# Designing a minibinder against the acetylase RimI: a review of the interface

The target is RimI from Gemmobacter, the enzyme that acetylates ribosomal protein S18. The binder is a minibinder of 84 residues. Everything below, structures and outcomes alike, is computed by a prediction model, not measured, and real binding may differ.

Target sequence: MRDAVAADAAAIASFHTRIWQQTYRDLAPPEAIARLDVGHRLRQWERVLRDPPTQAAILAETCGAIAGLVSFGATDTPVYDGRAELSHLYVAPDHRGRGLGRQLLAMAHGRLMAAGFPGMGLAVVRGNHAARAFYAALGGIEAAAFADPGPLWKSDNLLVVWGATPPGPSQ

Starting binder sequence: GKTYRLDLKRVGDTVDVKIYEEDGTLFKKYDLSDQDVEDVMNDVAENAGLDPKNPVAPKYTYILTEEQAELIALQMKYMAYGGY

Predicted structure:
């Protein structure tokens, strides 16, 4: 596990684009998928990882390749109600089932609590049942429903939250 | 009540976006692609009543309601830094 730096932007963008498309091919509109391509995500990650970064990002690597990603930080988005935002959490398919997602979530939570946030939240698409089950098993509470603001995809989201108690230890 | 000013300035293939409070205090700023700005402005015009714009000039200004400014800021944040 290591913190991402600006030089990682391209590798992260490629990883994020691939995993996102796999996750949402049957849920997202085709035009949102087409717009959220590797070039778009490269521009986003270059912005996020500028010095000073707008969010922290932690990479899990195996044999020099990204196996998992978590990103998080402060947000002024109202639905988070003063909690920190966990913006992305992805694990490569060939590395799933080994506790990597739980480790990344717990690391993000630990960093955010150490920074003084009262809790953290994330948005999950209602139809992403696998992710919702994963968060529930780790003690996440689905606290609100809301539409993503868009413009590309105004998905039907659930806010999943954790307080100061770390994500569930072994559920 | 409160109004905001949105300034758009084209710089090559990017757009400098600045949103100011009524008193001139900088509220938010972004550097986005032309397409990202177009996507946001078209959505806000359609769904929040912002007058469709016309400016071909390298610089343009909108006067926003508080609701419009909050939506634009949130959508532009998502386009710039990711929400997915």
């Amino acid at each position: 596990m290591r913190d991402a730096v600006a030089a990682d932007a391209a590798a992260i963008a490629s990883f994020h684009t691939r995993i996102w498309q796999q996750t949402y091919r049957d849920l997202a509109p085709p035009e949102a998928i087409a717009r959220l391509d590797v070039g778009h995500r490269l521009r986003q990650w270059e912005r996020v990882l500028r010095d000073p970064p707008t969010q922290a990002a932690i990479l899990a690597e195996t044999c020099g390749a990204i196996a998992g990603l978590v990103s998080f930080g402060a947000t002024d988005t109202p639905v988070y109600d003063g909690r920190a935002e966990l913006s992305h959490l992805y694990v490569a398919p060939d590395h799933r089932g080994r506790g990597l997602g739980r480790q990344l979530l717990a690391m993000a939570h630990g960093r955010l609590m150490a920074a003084g946030f009262p809790g953290m939240g994330l948005a999950v698409v209602r139809g992403n049942h696998a992710a919702r089950a994963f968060y529930a098993a780790l003690g996440g509470i689905e606290a609100a429903a809301f539409a993503d603001p868009g413009p590309l995809w105004k998905s039907d989201n659930l806010l999943v939250v954790w307080g100061a108690t770390p994500p569930g230890p072994s559920q | 009540g409160k109004t905001y000013r949105l300034d758009l300035k084209r710089v090559g293939d990017t757009v400098d976006v600045k949103i100011y409070e009524e008193d001139g205090t900088l509220f938010k700023k972004y550097d986005l692609s032309d397409q990202d700005v177009e996507d946001v402005m078209n959505d806000v015009a359609e769904n929040a009543g912002l007058d469709p714009k016309n400016p071909v000039a390298p610089k343009y200004t909108y006067i926003l309601t508080e609701e419009q400014a909050e939506l634009i800021a949130l959508q532009m944040k998502y386009m710039a830094y990711g929400g997915y």

## The site and the starting interface

The site on the target combines a basic helical surface (R35, H40, R43, R47) with a loop running from D148 through P149, G150, P151 and L152 to W153 and K154. D76 adds a second acidic point.

The starting binder meets this surface with two helices and a few flanking residues. On its first helix, D36 and D39 form salt bridges with target R35, and D43 forms one with K154. On its second helix, L74, Q75, Y78 and M79 lie against the target's 148–152 loop, while K77 pairs with D76. The C-terminal Y84 packs on W20 and W153. Each mutant below is compared with the incumbent, the best design so far.

## The second helix against the D148–G150 loop

The first mutant combines D43I + Y78N + Y81M. In the incumbent, D43 packs on target P151 and pairs with K154, Y78 packs on D148 and P149, and Y81 packs on R47, V48 and T54. The mutant is predicted to bind worse, so the incumbent stays. I43 keeps P151 but cannot pair with K154, N78 hydrogen-bonds to D148 and to the backbone of G150, and M81 only grazes V48. Lost charge pairing and lost aromatic packing are both plausible causes, but the replacements are not separated.

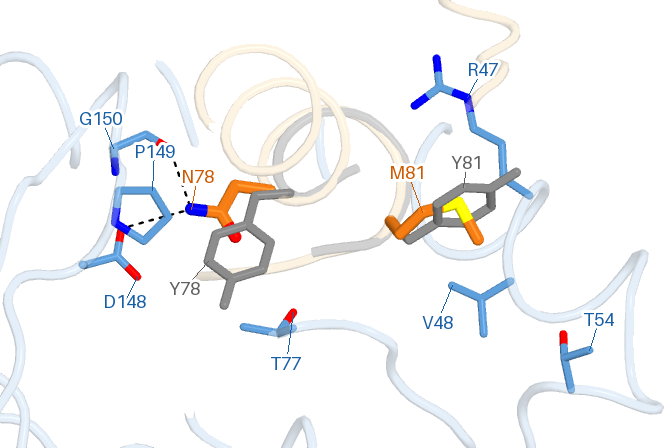
Close-up of Y78N and Y81M near target residues R47, V48, D148, P149 and G150, with old side chains gray, new ones orange and the target's residues blue. Throughout, dashed lines are the polar contacts of just the one model drawn; the text goes by what most predictions agree on, which may be fewer bonds.

The next mutant carries G1M + M79L + A80Q. G1 has no lasting contact with the target; M79 packs on H40, P151 and L152; A80 packs on R47 and hydrogen-bonds to it through its backbone. Predicted affinity decreases, and the replacements are dropped. L79 keeps P151 and L152 but loses H40, while Q80 still packs on R47 without the backbone hydrogen bond. The lost contacts may explain the decline, though no single replacement can be blamed.

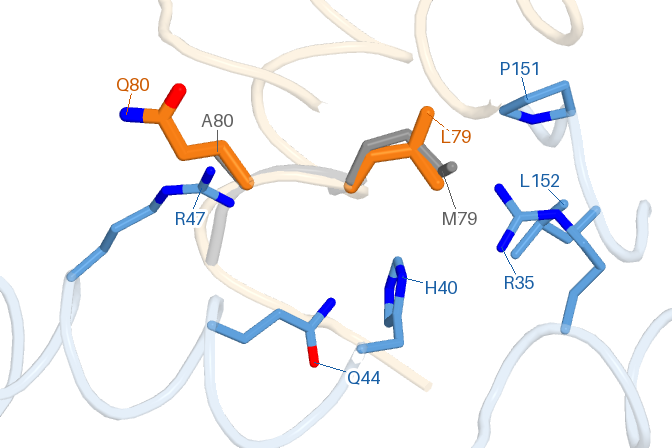
Close-up of M79L and A80Q near target residues H40, R47, P151 and L152.

Y78E is a single replacement at the tyrosine that packs on D148 and P149. It is predicted to be strongly deleterious, and the incumbent is retained. The model no longer settles on a trustworthy placement of the binder, so there are no new contacts to read. The likely reason is charge: glutamate brings a second negative group towards D148.

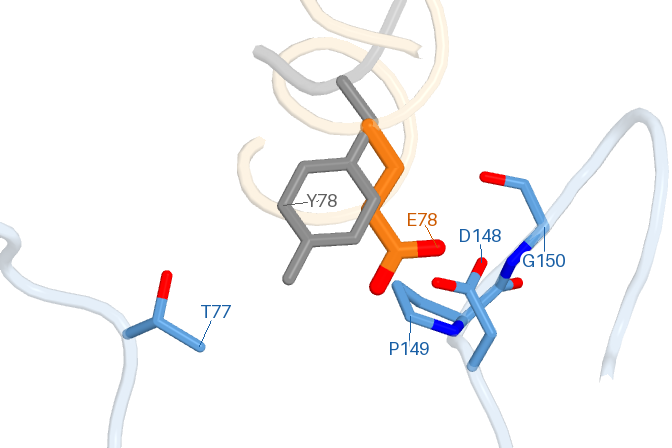
Close-up of Y78E laid onto the earlier design's pose, near target residues T77, D148, P149 and G150.

Q75D + Y78H changes two neighbours on the same helix. Q75 hydrogen-bonds to the backbone of P149 and packs on P149, G150 and P151, next to the surface covered by Y78. The modelled interface deteriorates severely, and neither replacement is kept. Again the binder has no reliable placement. An acidic side chain close to D148 may contribute, but this mutant cannot say how much belongs to D75 and how much to H78.

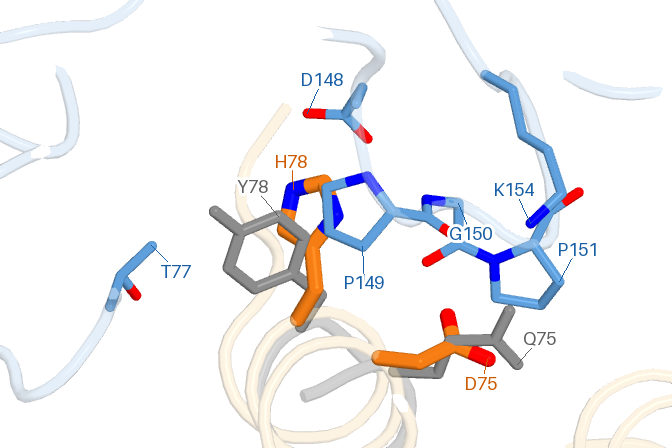
Close-up of Q75D and Y78H near target residues D148, P149, G150 and P151.

S33T + Y78R pairs a loop position with the same tyrosine. S33 only brushes R43 and R47, and Y78 is still packed on D148 and P149. This mutant is predicted to bind better and becomes the incumbent, carrying T33 and R78 forward. R78 forms a salt bridge with D148, still packs on P149 and keeps the backbone hydrogen bond to Q44; T33 now packs on R43. Opposite charges at R78 and D148 offer a natural explanation, although T33 may share in the gain.

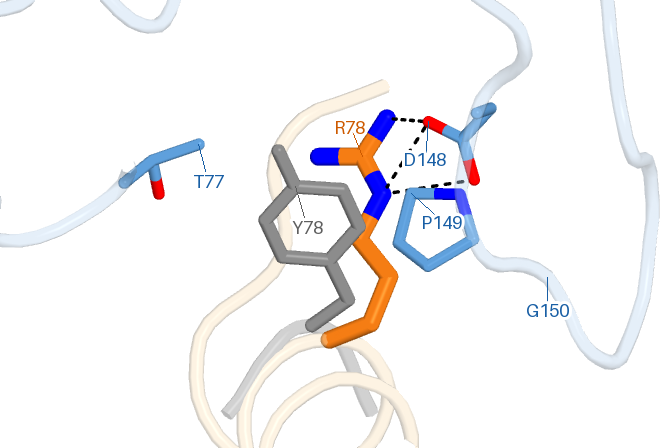
Close-up of Y78R near target residues T77, D148, P149 and G150.

## The C-terminal end and the R35–H40 surface

L74F + Y81T + Y84H replaces three residues along the second helix and the tail. L74 packs on P149 and Y81 on R47, V48 and T54. Y84 packs on W20, L36, D148 and W153, and also hydrogen-bonds to D148. Predicted affinity falls sharply, leaving the incumbent unchanged. F74 reaches T77 as well as P149, but T81 keeps only V48, and H84 moves to contacts with Y90 and S155. Losing the large aromatic surface of Y84 is a likely factor, though it is not isolated here.

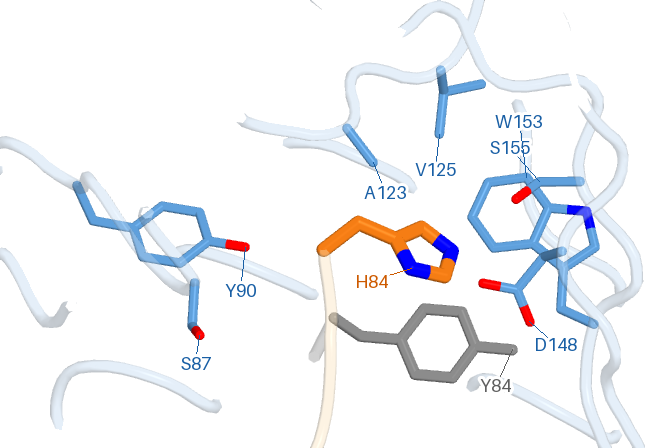
Close-up of Y84H near target residues Y90, D148, W153 and S155.

D36Y + M79I + Y81L works on both helices. D36 forms a salt bridge with R35, M79 packs on H40, P151 and L152, and Y81 covers R47, V48 and T54. The combination is predicted to be highly deleterious and is not carried forward. Y36 packs on R35, H40 and L152 but has no charge to offer R35. I79 retains only P151 among its packing partners, and L81 makes little contact. The missing salt bridge and reduced packing probably both matter, in unknown proportion.

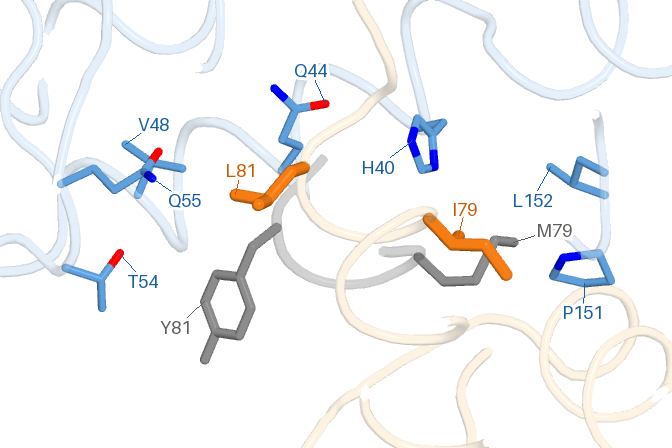
Close-up of M79I and Y81L near target residues H40, Q44, V48, P151 and L152.

## The loops beside K154 and R43

N47D is a single replacement in a binder loop, where N47 just reaches target K154. The modelled interface improves, so D47 joins the incumbent. D47 itself shows no lasting contact. Elsewhere, R78 gains a hydrogen bond to the backbone of G150 and the backbone of G82 gains one to H88, while M79 loses H40. A negative charge near the positive K154 could help without direct contact, but the contacts do not prove it.

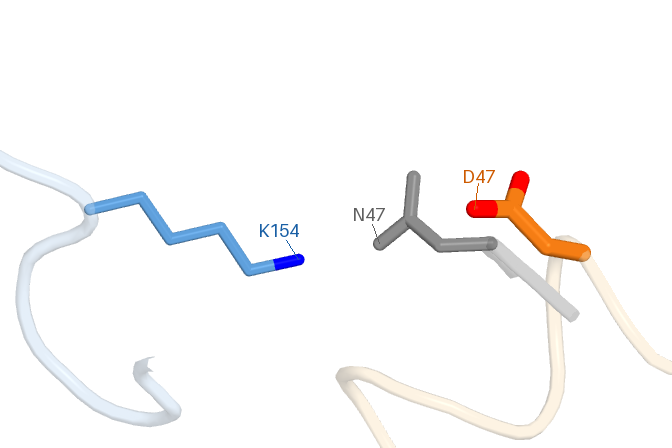
Close-up of N47D near target residue K154.

F27Y + T33S + R78H revisits two positions already changed. F27 does not touch the target, T33 packs on R43, and R78 pairs with D148, packs on P149 and hydrogen-bonds to the backbone of G150. The mutant is predicted to bind worse, and the incumbent keeps all three of its residues. H78 still hydrogen-bonds to D148 and packs on P149 but loses the salt bridge, and S33 slips back to marginal contact. Weaker charge pairing at 78 fits the result, with the other two replacements as possible contributors.

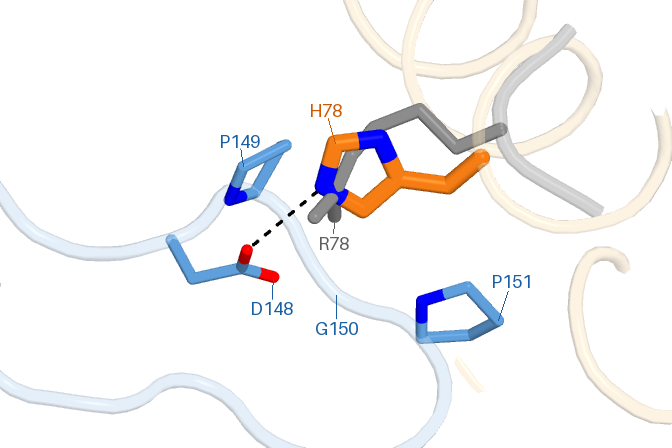
Close-up of R78H near target residues D148, P149, G150 and P151.

## The strands and loops behind the contact surface

Y30F + E70K changes a strand residue and a helix residue, neither of which touches the target. The pair is predicted to be neutral, and the incumbent is left as it is. F30 and K70 make no target contacts either, which is consistent with the lack of effect.

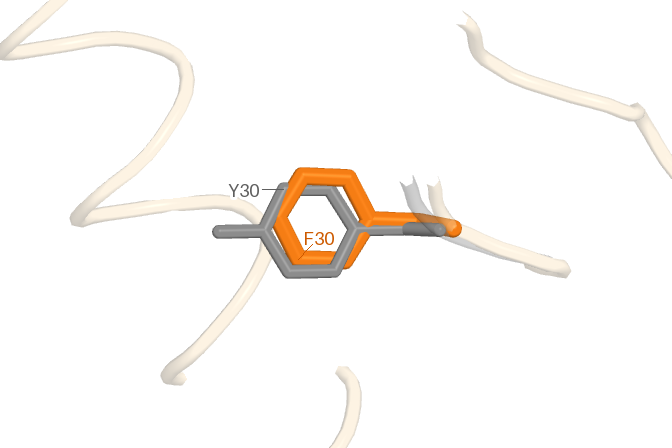
Close-up of Y30F, with no target residue near enough to be drawn.

L32Y sits on the strand leading to T33, where L32 comes only marginally near R47. The replacement is predicted to bind far worse and is rejected. Y32 has the same marginal contact with R47; M79 regains H40, and Y84 no longer packs on D148. These small shifts do not account for so large a drop.

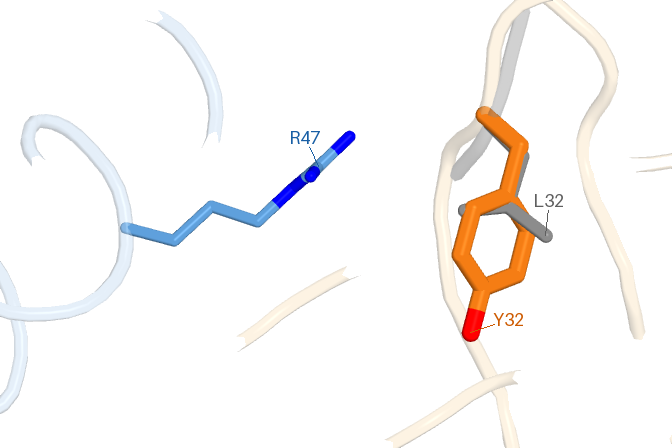
Close-up of L32Y near target residue R47.

K29S + V44T alters a strand residue and a first-helix residue, both without target contacts. Predicted affinity decreases, and the incumbent stands. S29 and T44 are equally remote from the target, yet R78 loses its hydrogen bond to the backbone of G150 and G82 loses its bond to H88. Those losses fit the decline, but how the replacements would cause them is unclear.

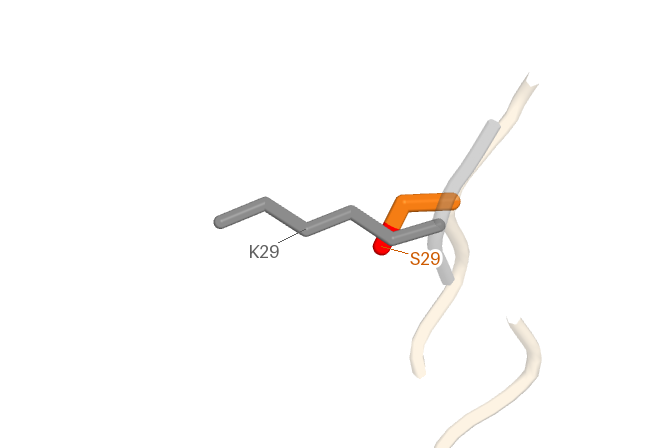
Close-up of K29S, with no target residue near enough to be drawn.

A45I + P52L + V56K lies entirely in binder loops, and none of the three original residues touches the target. The mutant is predicted to be beneficial and becomes the incumbent, with I45, L52 and K56 carried forward. The new residues make no target contacts, so the interface offers no explanation, and the gain cannot be assigned to any one of them.

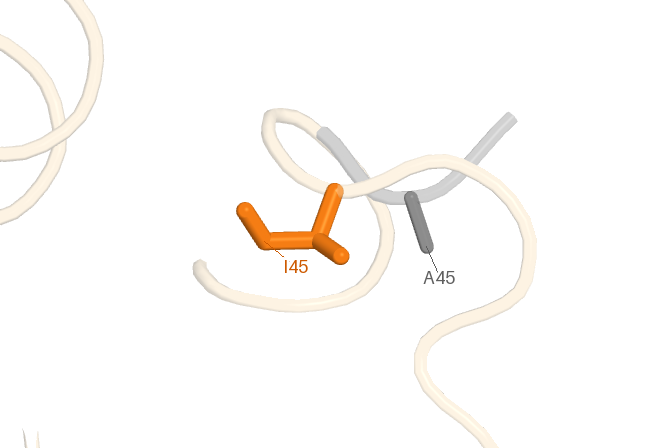
Close-up of A45I, with no target residue near enough to be drawn.

## Q75 and the Y84 anchor

Q75D now appears alone. In the incumbent, Q75 hydrogen-bonds to the backbone of P149 and packs on G150 and P151. The modelled interface deteriorates greatly, and Q75 is kept. D75 packs only on P151. D47 does gain a salt bridge with K154, but Y84 loses its hydrogen bond to D148. Aspartate is shorter than glutamine and negatively charged, so lost reach and repulsion from D148 are likely reasons.

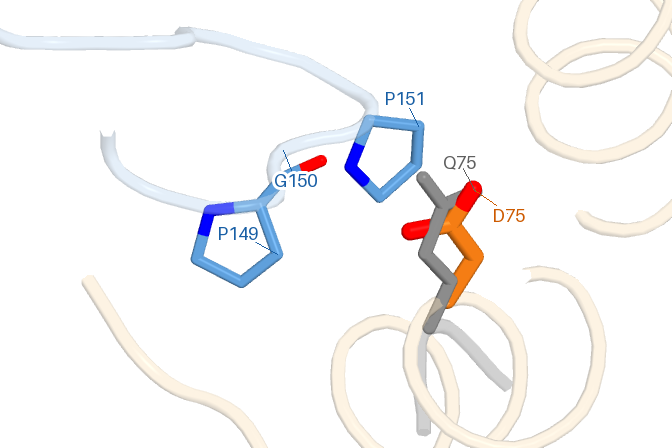
Close-up of Q75D near target residues P149, G150 and P151.

M79K + Y84F changes two residues with broad contacts. M79 packs on H40, P151 and L152; Y84 packs on L36, D148, G150, L152 and W153 and hydrogen-bonds to D148 and to the backbone of G150, L152 and W153. Predicted affinity drops markedly, and the incumbent remains. K79 places a positive charge near R35, while F84, lacking the hydroxyl, shifts to pack on Y24, A123 and V125. Repulsion at 79 and lost polar contacts at 84 are both plausible, and they are not separated.

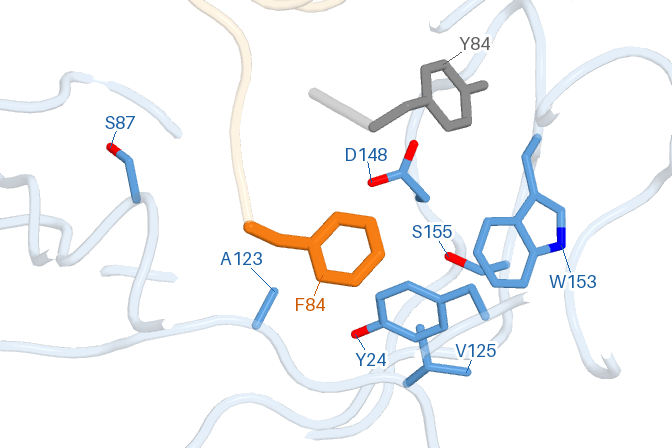
Close-up of Y84F, with the old binder laid onto the new pose, near target residues Y24, A123, V125, D148 and W153.

## The best design and what this target wants

The best design is the starting binder with S33T, Y78R, N47D, A45I, P52L and V56K. It is predicted to bind far better than the start.

Final binder sequence: GKTYRLDLKRVGDTVDVKIYEEDGTLFKKYDLTDQDVEDVMNDVIEDAGLDLKNPKAPKYTYILTEEQAELIALQMKRMAYGGY

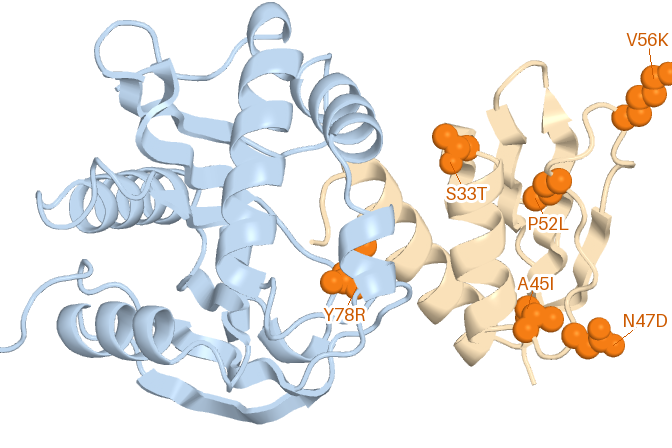
The whole final complex, with the target pale blue, the binder pale orange and the side chains that differ from the start as orange spheres.

The predictions favor a binder that matches charge to each part of the site. Towards target R35 and K154, they favor acids: D36, D39 and D43 hold salt bridges, and the mutants that remove D36 or D43 fare worse, though always alongside other replacements. Towards D148, they favor a positive side chain at 78. Arginine is in the improved design, glutamate alone is strongly unfavorable, and asparagine and histidine appear only in combinations that lose ground.

Position 75 wants a neutral side chain long enough to reach the backbone of P149, as glutamine does; aspartate is clearly disfavored. Position 79 seems to want methionine's flexible, uncharged bulk against H40, P151 and L152, since leucine, isoleucine and lysine all occur in weaker mutants. Positions 81 and 84 appear to want tyrosine: at 81 for packing on R47 and V48, at 84 for aromatic packing plus hydrogen bonds around D148 and W153. None of the replacements at 79, 81 or 84 is tested alone, so these preferences are provisional.

Residues that do not touch the target still deserve care. L32 is best left alone, and the loop replacements at 45, 52 and 56 are worth keeping as a set, even though the contacts explain neither result. Above all, avoid adding negative charge beside D148 or positive charge beside R35.